Reading an antibody interface on HypA, one swap at a time

The surface this antibody fragment covers on the bacterial hydrogenase maturation factor HypA is built from beta strands, their adjoining loops and part of a helix. It is highly charged, with arginines lying among glutamates and an aspartate. All structures and outcomes here are computed, so every statement about binding is a prediction drawn from a modeled interface and not a measurement.

The target sequence: MHELSIAQGILDIIRDEAEKNSIERISAVRLKLGKLTAVEPSSLSFCFELITKGTLAEGARLEIETVPITGRCAQCGREFTLEDPFCNCPGCQGLKIDILTGREFYICEIETDD

The starting antibody: VH: DVQLQESGPGLVKPSQSLSLTCSVTGYPITSNHDLNWIRQFPGNKLEWMGYISGGGRTRYNPSLKNRVSITRDTSKNQFFLKLNSVTAEDTARYYCTRLNFAFDYWGQGTLVTVSA VL: DIVMTQSQKFMSTSVGDRVSITCKASQNVRDRLAWYQQKPGQSPKLLIYSTSTRKTGVPDRFTGSGSGTDFTLTINNMKSEDLADYFCQQDRGHPYTFGAGTKLELK

Structure prediction before any mutation:
């Protein structure tokens, strides 16, 4: 259900871009998807395949690049990769970490048949 | 688990057509990844030949000058390569592959020799 | 066609070395650059895609870098199992094209 609504939103963006640029057929879409969004890539791909049938994006590749969670320690300023948002700084063991990446959700590229 | 496997005759006479089959398991060929044919010549040069998309659309390397066609049978989960009017220069190992950011799964490849 | 050039056809190296294999594109390919490893009698194996992203299961001693037209595959702490041919490949433009390869050999 959540991934289906997201897939519809992606298709709506593609349709808008295609109208602006007189594009008739989409062959691929590249997407950045942060791990903090909790969106499952395989579920999103499945939903995208379903909703794109009969549209300009039918059969288009959906290439999903996951973006890891990164943060900066508020105490020492070190930047590092996290497995979850509640870990300690590996340098100074500080508990307050500012999240820098992992919330991304956007279309990077659209490939056309031209 | 995704697997691709090439099959077909290993020997083809000049001027005939080369026909190969890629059998795909663990992944429906109607899914939204492009399925490709790539060949490797003696001397290791790799050449992309073309693809068929999950929607059935094809694109070919212009260097093959309309000699190539790629088709599929979705009920068997297979896709096919046909290369017409072959010469000795078409002798190569032929691979089927999947494109997902890059060619992430490859078959073992099948050697096709074009000789009188 | 976008020409992918690997100027070093052969590289002699030793176990434990840091090895850098270069690839130059004739046109800007953005980050659409992949690296493959091929051992004798085997199919190519994807190592790096999108310039610097390792495929799952590839050891972290393999790193990719570069952008636009100039790209590098680096192997830190080279191991005997890393002796192979290495190919770069672009998928920014059709036709998709490969470099001619770089063979790693022992000194």
């Amino acid at each position: 259900m959540h991934e289906l609504s997201i897939a519809q939103g992606i298709l709506d963006i593609i349709r808008d871009e295609a109208e602006k640029n007189s594009i008739e057929r989409i062959s691929a879409v590249r997407l950045k998807l942060g791990k903090l969004t909790a969106v499952e890539p395989s579920s999103l791909s499945f939903c995208f395949e379903l909703i794109t049938k009969g549209t300009l994006a039918e059969g288009a590749r959906l290439e999903i690049e996951t973006v890891p969670i990164t943060g900066r320690c508020a105490q020492c300023g070190r930047e590092f990769t996290l497995e979850d948002p509640f870990c300690n700084c590996p340098g100074c063991q500080g508990l307050k970490i500012d999240i820098l990446t992992g919330r991304e959700f956007y279309i990077c590229e659209i490939e056309t048949d031209d | 688990d995704v697997q691709l496997q090439e099959s077909g005759p290993g020997l083809v006479k000049p001027s005939q057509s080369l026909s190969l089959t890629c059998s795909v398991t663990g992944y429906p060929i109607t899914s939204n990844h492009d399925l490709n044919w790539i060949r490797q010549f003696p001397g290791n040069k790799l050449e992309w030949m073309g693809y068929i998309s999950g929607g059935g659309r094809t694109r070919y390397n212009p260097s093959l000058k309309n000699r190539v066609s790629i088709t599929r049978d979705t009920s068997k989960n297979q896709f096919f390569l046909k290369l017409n009017s072959v010469t000795a220069e078409d002798t190569a190992r032929y691979y089927c592959t999947r494109l997902n950011f890059a060619f992430d799964y490859w078959g073992q490849g099948t050697l096709v020799t074009v000789s009188a | 066609d976008i020409v992918m050039t690997q100027s070093q056809k052969f590289m002699s190296t030793s176990v434990g070395d840091r090895v850098s294999i270069t690839c130059k594109a004739s046109q800007n390919v953005r980050d659409r650059l992949a690296w493959y490893q091929q051992k004798p009698g085997q199919s190519p194996k994807l190592l790096i895609y999108s310039t610097s992203t390792r495929k799952t299961g590839v050891p972290d001693r393999f790193t990719g870098s570069g952008s636009g037209t100039d790209f590098t595959l680096t192997i830190n702490n080279m191991k005997s199992e890393d002796l192979a041919d290495y190919f770069c490949q672009q998928d920014r433009g059709h036709p998709y094209t490969f470099g001619a390869g770089t063979k790693l050999e022992l000194k």

Residues are numbered sequentially along each chain, without a standard antibody scheme. Antibody residues carry the label VH or VL, and all others belong to the target.

At the start, the VH loops reach target Glu49 on the helix, the stretch from Glu58 to Glu65, and the loop residues Arg25, Ile26 and Asp113. The first VL loop faces target Arg30 and Glu109 on the strands. Each trial makes one swap in the parent sequence, meaning the best design up to that point, and is judged against it.

What happens with VH Ser53Asn, in CDR-H2, where the serine only grazes target Gly59? Predicted affinity rises, and the swap enters the parent sequence. The asparagine now rests against Gly59. Glycine has no side chain to cover its backbone, so a slightly longer polar residue probably fills space that serine leaves open.

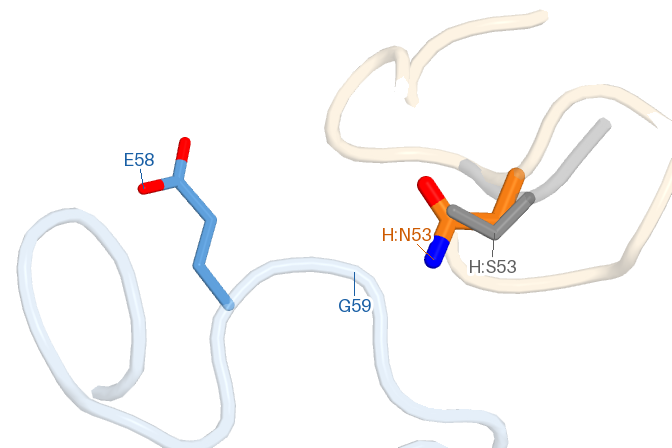
VH Ser53Asn beside target Glu58 and Gly59, with the old side chain in gray, the new one in orange and target residues in blue. In every panel, a dashed line is a polar contact in that particular model; the text follows the consensus of the predictions, so the two can differ.

VH Gly55, in the same loop, also lightly brushes target Gly59, so what does Gly55Asn do? Computed binding goes down sharply, and the glycine stays. The variant cannot be placed on the target with confidence, which leaves no new contacts to inspect. Glycine can adopt backbone angles that are costly for most residues, and this loop may need that freedom or simply lack room for a side chain.

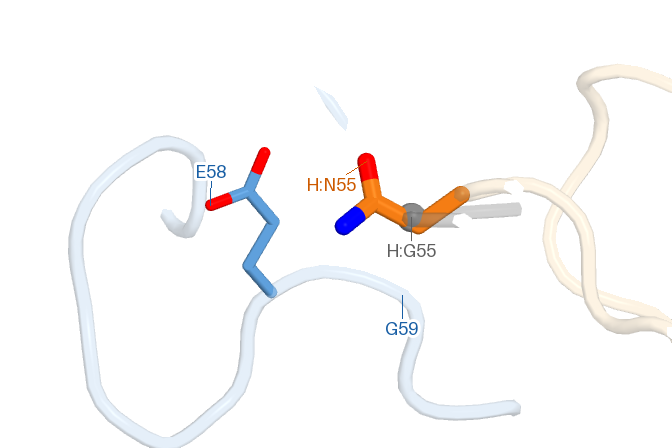
VH Gly55Asn near target Glu58 and Gly59.

In CDR-H3, VH Leu99 makes only slight contact with target Arg61 in the current parent sequence. How does Leu99Phe fare? Computed binding goes up, and the phenylalanine is carried forward. It lies against Arg61 more fully than the leucine does. A flat aromatic ring is a good partner for arginine's long stem and planar charged tip, which may account for the gain.

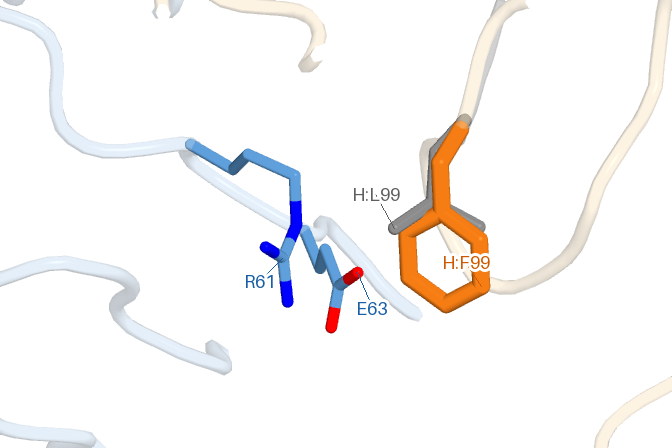
VH Leu99Phe with target Arg61 and Glu63.

What about VL Lys55Tyr, at a CDR-L2 position with no lasting contact with the target? Predicted affinity is about the same, so the lysine remains. The tyrosine finds no steady partner either, and the position seems too far away for its chemistry to count.

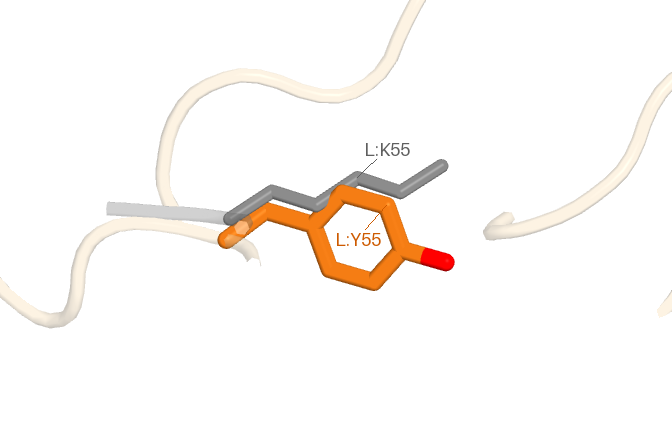
VL Lys55Tyr, with no target residue near enough to be drawn.

VL Arg30, in CDR-L1, forms a salt bridge with target Glu109. What follows from Arg30Tyr? Computed binding hardly moves, and the parent sequence keeps its arginine. The bridge is gone, and the tyrosine makes no consistent contact in its place. Since VL Arg32 also pairs with Glu109 in the parent sequence, this bridge may be redundant.

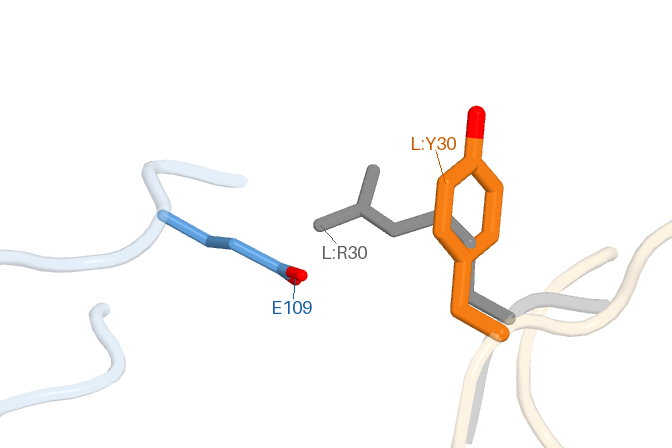
VL Arg30Tyr and target Glu109.

VH His33, in CDR-H1, just skims target Arg61. Which way does His33Lys move the prediction? Predicted affinity rises, and the lysine joins the parent sequence. It too only skims Arg61, so its own contacts do not explain the result. Elsewhere, VH Asn53 gains a hydrogen bond to the backbone of target Gly59, suggesting an indirect effect on how the neighboring loop sits.

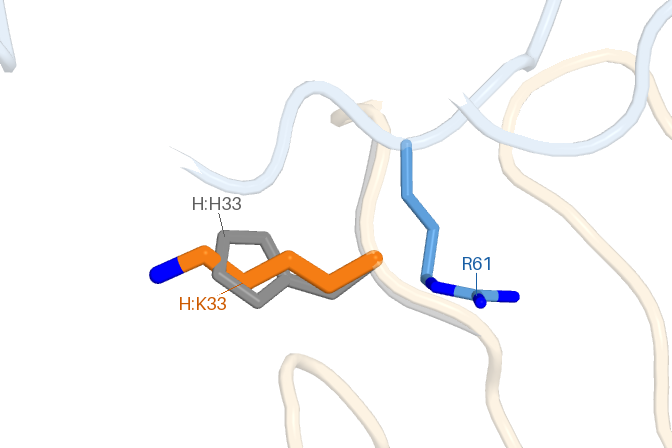
VH His33Lys next to target Arg61.

And VL Asp91Ser, in CDR-L3, where the aspartate is in marginal contact with target Arg30? Computed binding stays roughly level, and the swap is not kept. The serine has no regular contact with the target. Although the aspartate and arginine carry opposite charges, their passing contact apparently contributes little.

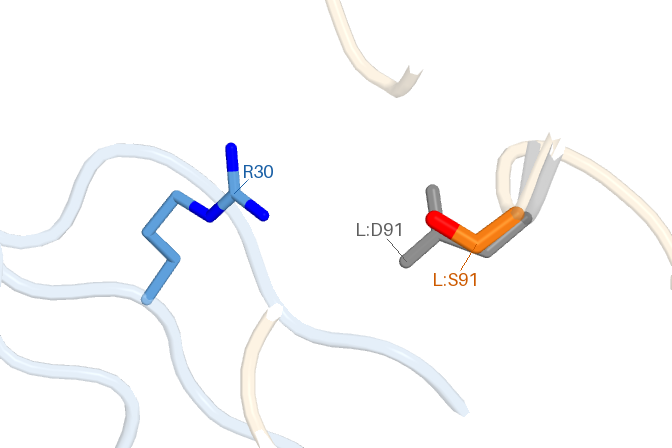
VL Asp91Ser near target Arg30.

VL Arg32, in CDR-L1, makes a salt bridge to target Glu109 and leans on target Arg30, while sitting close to the positive charges of both that residue and target Arg61. What does Arg32Lys bring? Predicted affinity is essentially unchanged, and the arginine stays. The lysine preserves the bridge and is still near target Arg30, though no longer pressed against it. VH Asn32 gains a backbone hydrogen bond to target Glu49, and VH Arg59 gains a salt bridge to target Asp113 while losing a hydrogen bond to the backbone of target Thr112. Either long, positive side chain seems able to serve here.

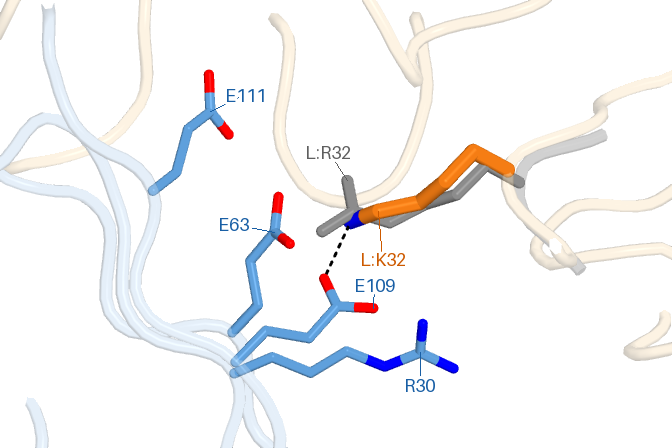
VL Arg32Lys among target Arg30, Glu63, Glu109 and Glu111.

Back in CDR-H1, VH Lys33 is only lightly in touch with target Arg61. What comes of Lys33Gln? Computed binding goes down, so the lysine is retained. Glutamine has the same faint contact, but VH Asn53 loses its hydrogen bond to target Gly59, while VH Asn32 picks up a backbone bond to target Glu49. The Asn53 bond is present with lysine and absent with both histidine and glutamine. That pattern supports an indirect role for position 33, though it does not prove one.

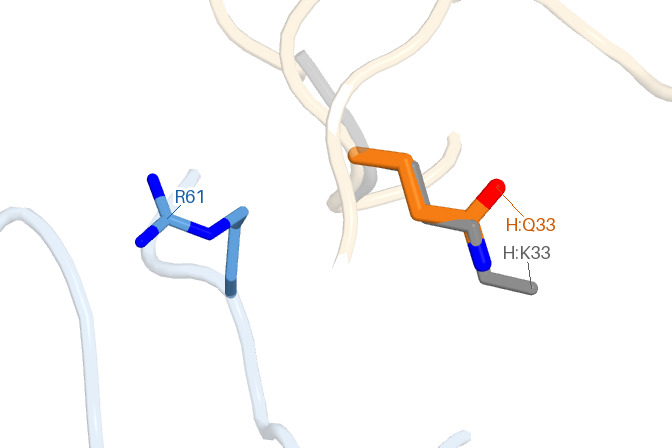
VH Lys33Gln next to target Arg61.

VH Asp34, also in CDR-H1, sits against target Arg61 and forms a salt bridge with it. How does the design respond to Asp34Asn? Predicted affinity falls steeply, and the swap is dropped. No reliable bound arrangement emerges. Asparagine is nearly the same size and shape as aspartate, so the missing negative charge is the likely cause, with Arg61 left without its partner.

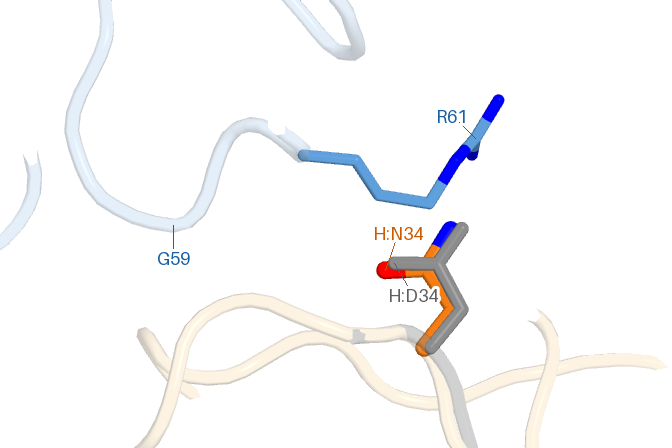
VH Asp34Asn laid onto the earlier design's pose, with target Gly59 and Arg61.

What if VL Arg32, which bridges to target Glu109 and rests on target Arg30, is shortened by Arg32Ser? Computed binding goes down by a wide margin, and the arginine is kept. The serine scarcely reaches target Arg30 and makes no bridge. VH Asp34 loses its close fit against target Arg61, VH Phe101 loses its fit against target Arg30, and VL Asp91 comes near the like charge of target Glu63. VL Arg92 does pair with Glu109, but that does not make up the loss. A long, positive residue at VL position 32 therefore seems to help seat the surrounding interface as well as supply a bridge.

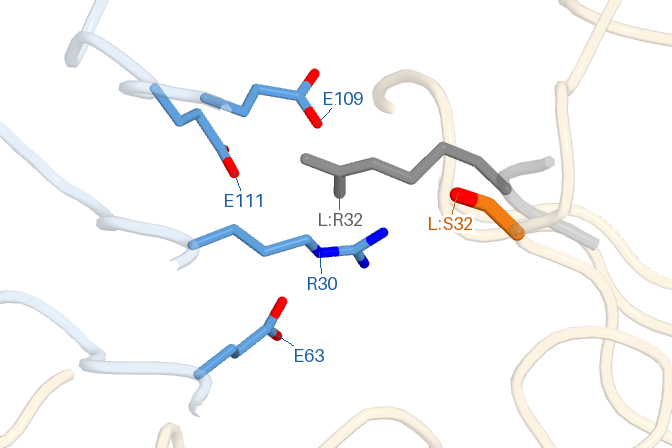
VL Arg32Ser among target Arg30, Glu63, Glu109 and Glu111.

VH Phe101, in CDR-H3, lies across target Arg30, Glu63, Ile64 and Glu65, and its backbone forms a hydrogen bond with Glu63. What is the effect of Phe101His? Predicted affinity falls a long way, and the phenylalanine stays. The modeled complex is too uncertain to read contacts from. Histidine is smaller and more polar, so it probably makes a poorer cover for the nonpolar stems of these charged side chains.

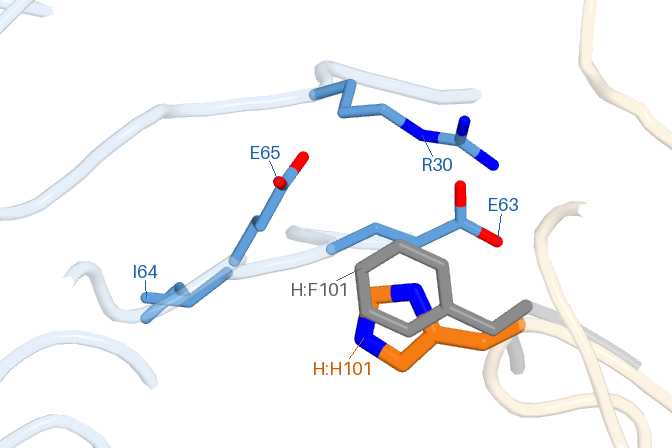
VH Phe101His laid onto the earlier design's pose, with target Arg30, Glu63, Ile64 and Glu65.

How about VH Phe101Tyr, which adds a hydroxyl to that same ring lying over target Arg30 and Glu63 through Glu65? Computed binding goes down heavily, and the parent sequence is unchanged. Again there is no trustworthy placement on the target. The hydroxyl may lack room, or may be buried without a partner. Taken with histidine, this suggests a closely fitted site that prefers a nonpolar ring.

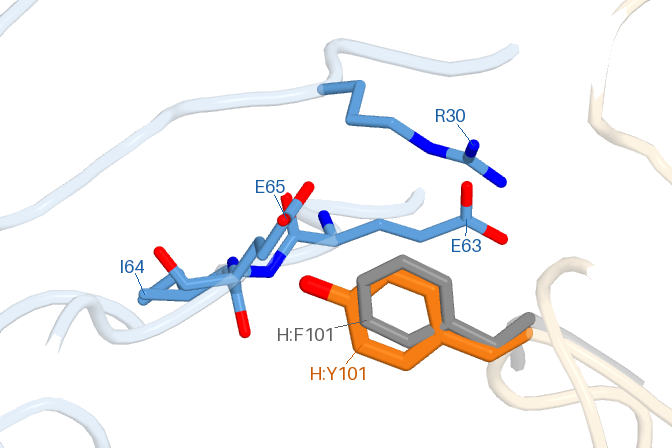
VH Phe101Tyr laid onto the earlier design's pose, with target Arg30, Glu63, Ile64 and Glu65.

VL Asp31, in CDR-L1, has a salt bridge to target Arg30. Where does Asp31Asn leave the design? Predicted affinity holds about steady, and the aspartate remains. The asparagine only brushes target Arg30, and VL Arg32 no longer rests on that residue. This bridge appears dispensable, although the same chemical change is very costly at VH Asp34. The worth of a charge pair evidently depends on its surroundings.

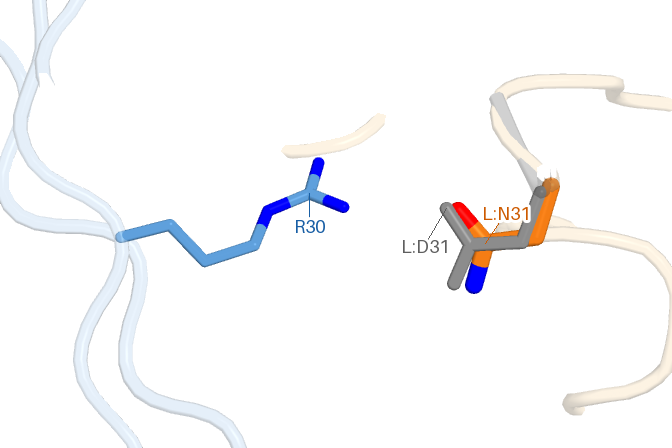
VL Asp31Asn and target Arg30.

VH Asn32, in CDR-H1, nestles against target Glu49, Gly59 and Ala60 and forms a hydrogen bond to the Ala60 backbone. What does Asn32Glu do? Predicted affinity falls sharply, so the asparagine is retained. The glutamate gives up those contacts, instead meeting target Ser45 and bonding to the backbone of target Leu62. Its extra length and a negative charge close to Glu49 could both drive it from the original niche.

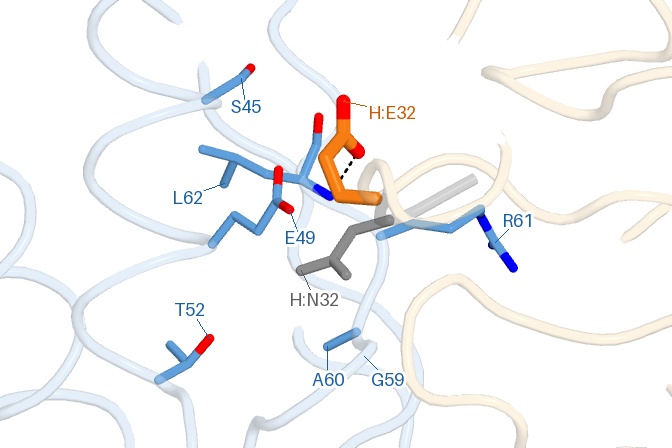
VH Asn32Glu with target Ser45, Glu49, Thr52, Gly59, Ala60, Arg61 and Leu62.

Next door, VH Ser31 makes glancing contact with target Glu49. What happens with Ser31Gly? Computed binding goes down, and the serine stays. The glycine keeps that slight contact, but VH Asn32 shifts away from target Gly59 and Ala60, losing its hydrogen bond there and forming others with target Ser45 and Leu62. A more flexible backbone may let the loop slip. As with Asn32Glu, trading Ala60 for Leu62 accompanies a poorer prediction.

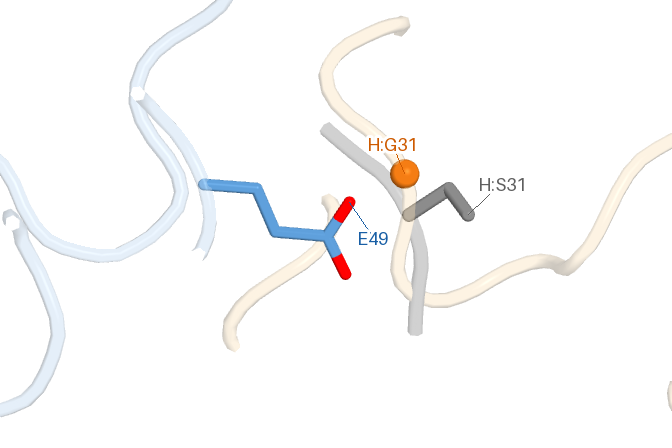
VH Ser31Gly near target Glu49.

VH Phe99 rests against target Arg61. With VH Lys33 now present, what does the reversal Phe99Leu show? Predicted affinity falls, and the phenylalanine is kept. Leucine still lies against Arg61, but VH Arg57 loses a hydrogen bond to the backbone of target Ile26, and VL Asp31 comes near the like charge of target Glu109. The ring is preferred in both backgrounds, perhaps because it suits arginine better and steadies the overall fit.

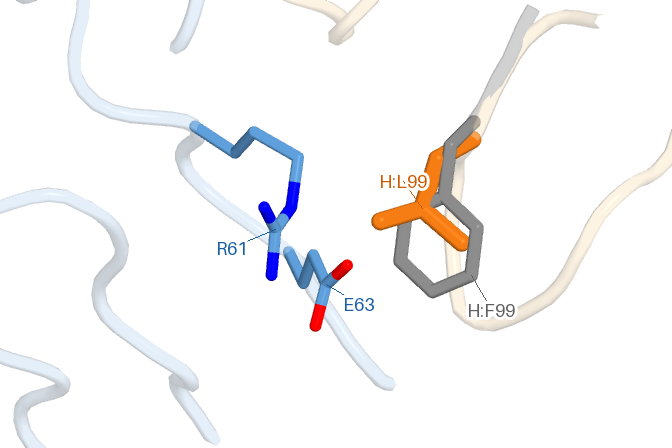
VH Phe99Leu with target Arg61 and Glu63.

What does VL Arg32Gly do, removing the side chain that pairs with target Glu109 and leans on target Arg30? Computed binding goes down greatly, and the arginine remains. The variant yields no dependable model of the complex. Added flexibility may contribute, but the simplest reading of lysine, serine and glycine together is that this position needs reach and positive charge. These swaps do not separate the two.

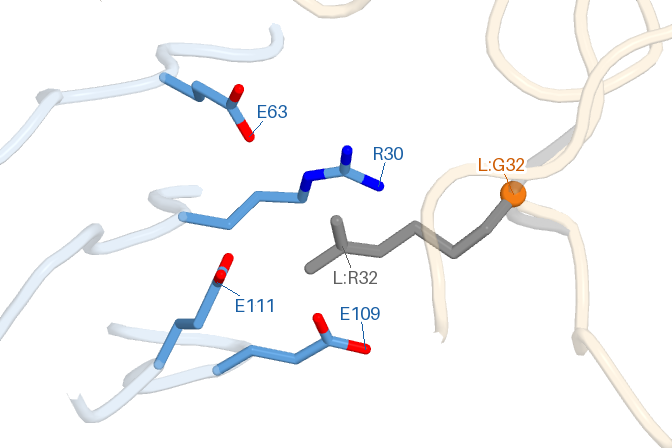
VL Arg32Gly laid onto the earlier design's pose, with target Arg30, Glu63, Glu109 and Glu111.

The best design overall is VH His33Lys+Ser53Asn+Leu99Phe, with VL unchanged. Its predicted affinity is far above that of the starting antibody, and its interface is modeled with confidence.

Its sequence: VH: DVQLQESGPGLVKPSQSLSLTCSVTGYPITSNKDLNWIRQFPGNKLEWMGYINGGGRTRYNPSLKNRVSITRDTSKNQFFLKLNSVTAEDTARYYCTRFNFAFDYWGQGTLVTVSA VL: DIVMTQSQKFMSTSVGDRVSITCKASQNVRDRLAWYQQKPGQSPKLLIYSTSTRKTGVPDRFTGSGSGTDFTLTINNMKSEDLADYFCQQDRGHPYTFGAGTKLELK

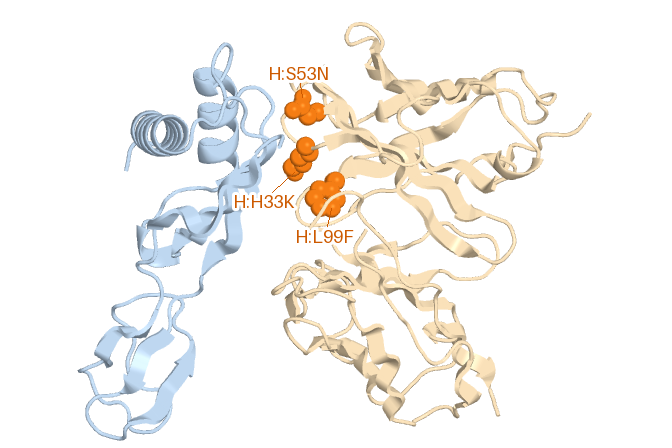
The whole final complex, with the target in pale blue, the binder in pale orange and the side chains that differ from the start as orange spheres.

So what does this surface of HypA want from a binder? Around target Arg61, the predictions favor a negative charge at VH 34 and an aromatic ring at VH 99. Across target Arg30 and Glu63 through Glu65, they favor phenylalanine at VH 101, and facing target Glu109, arginine or lysine at VL 32. The exposed backbone of target Gly59 and Ala60 suits asparagines at VH 53 and 32, apparently supported by Ser31, Lys33 and Gly55 in the same chain. VH Arg57 and Arg59 also contact the region around target Asp113, though no swap tests their importance.

The predictions argue against neutralizing VH Asp34, putting a more polar ring at VH 101, making VL 32 small and uncharged, or placing glutamate at VH 32. They also disfavor glycine at VH 31, glutamine at VH 33 and asparagine at VH 55, even though these positions hardly meet the target. VL positions 30, 31, 55 and 91 each tolerate the swap tried, so a salt bridge in a model is not enough to show that a residue carries the interface.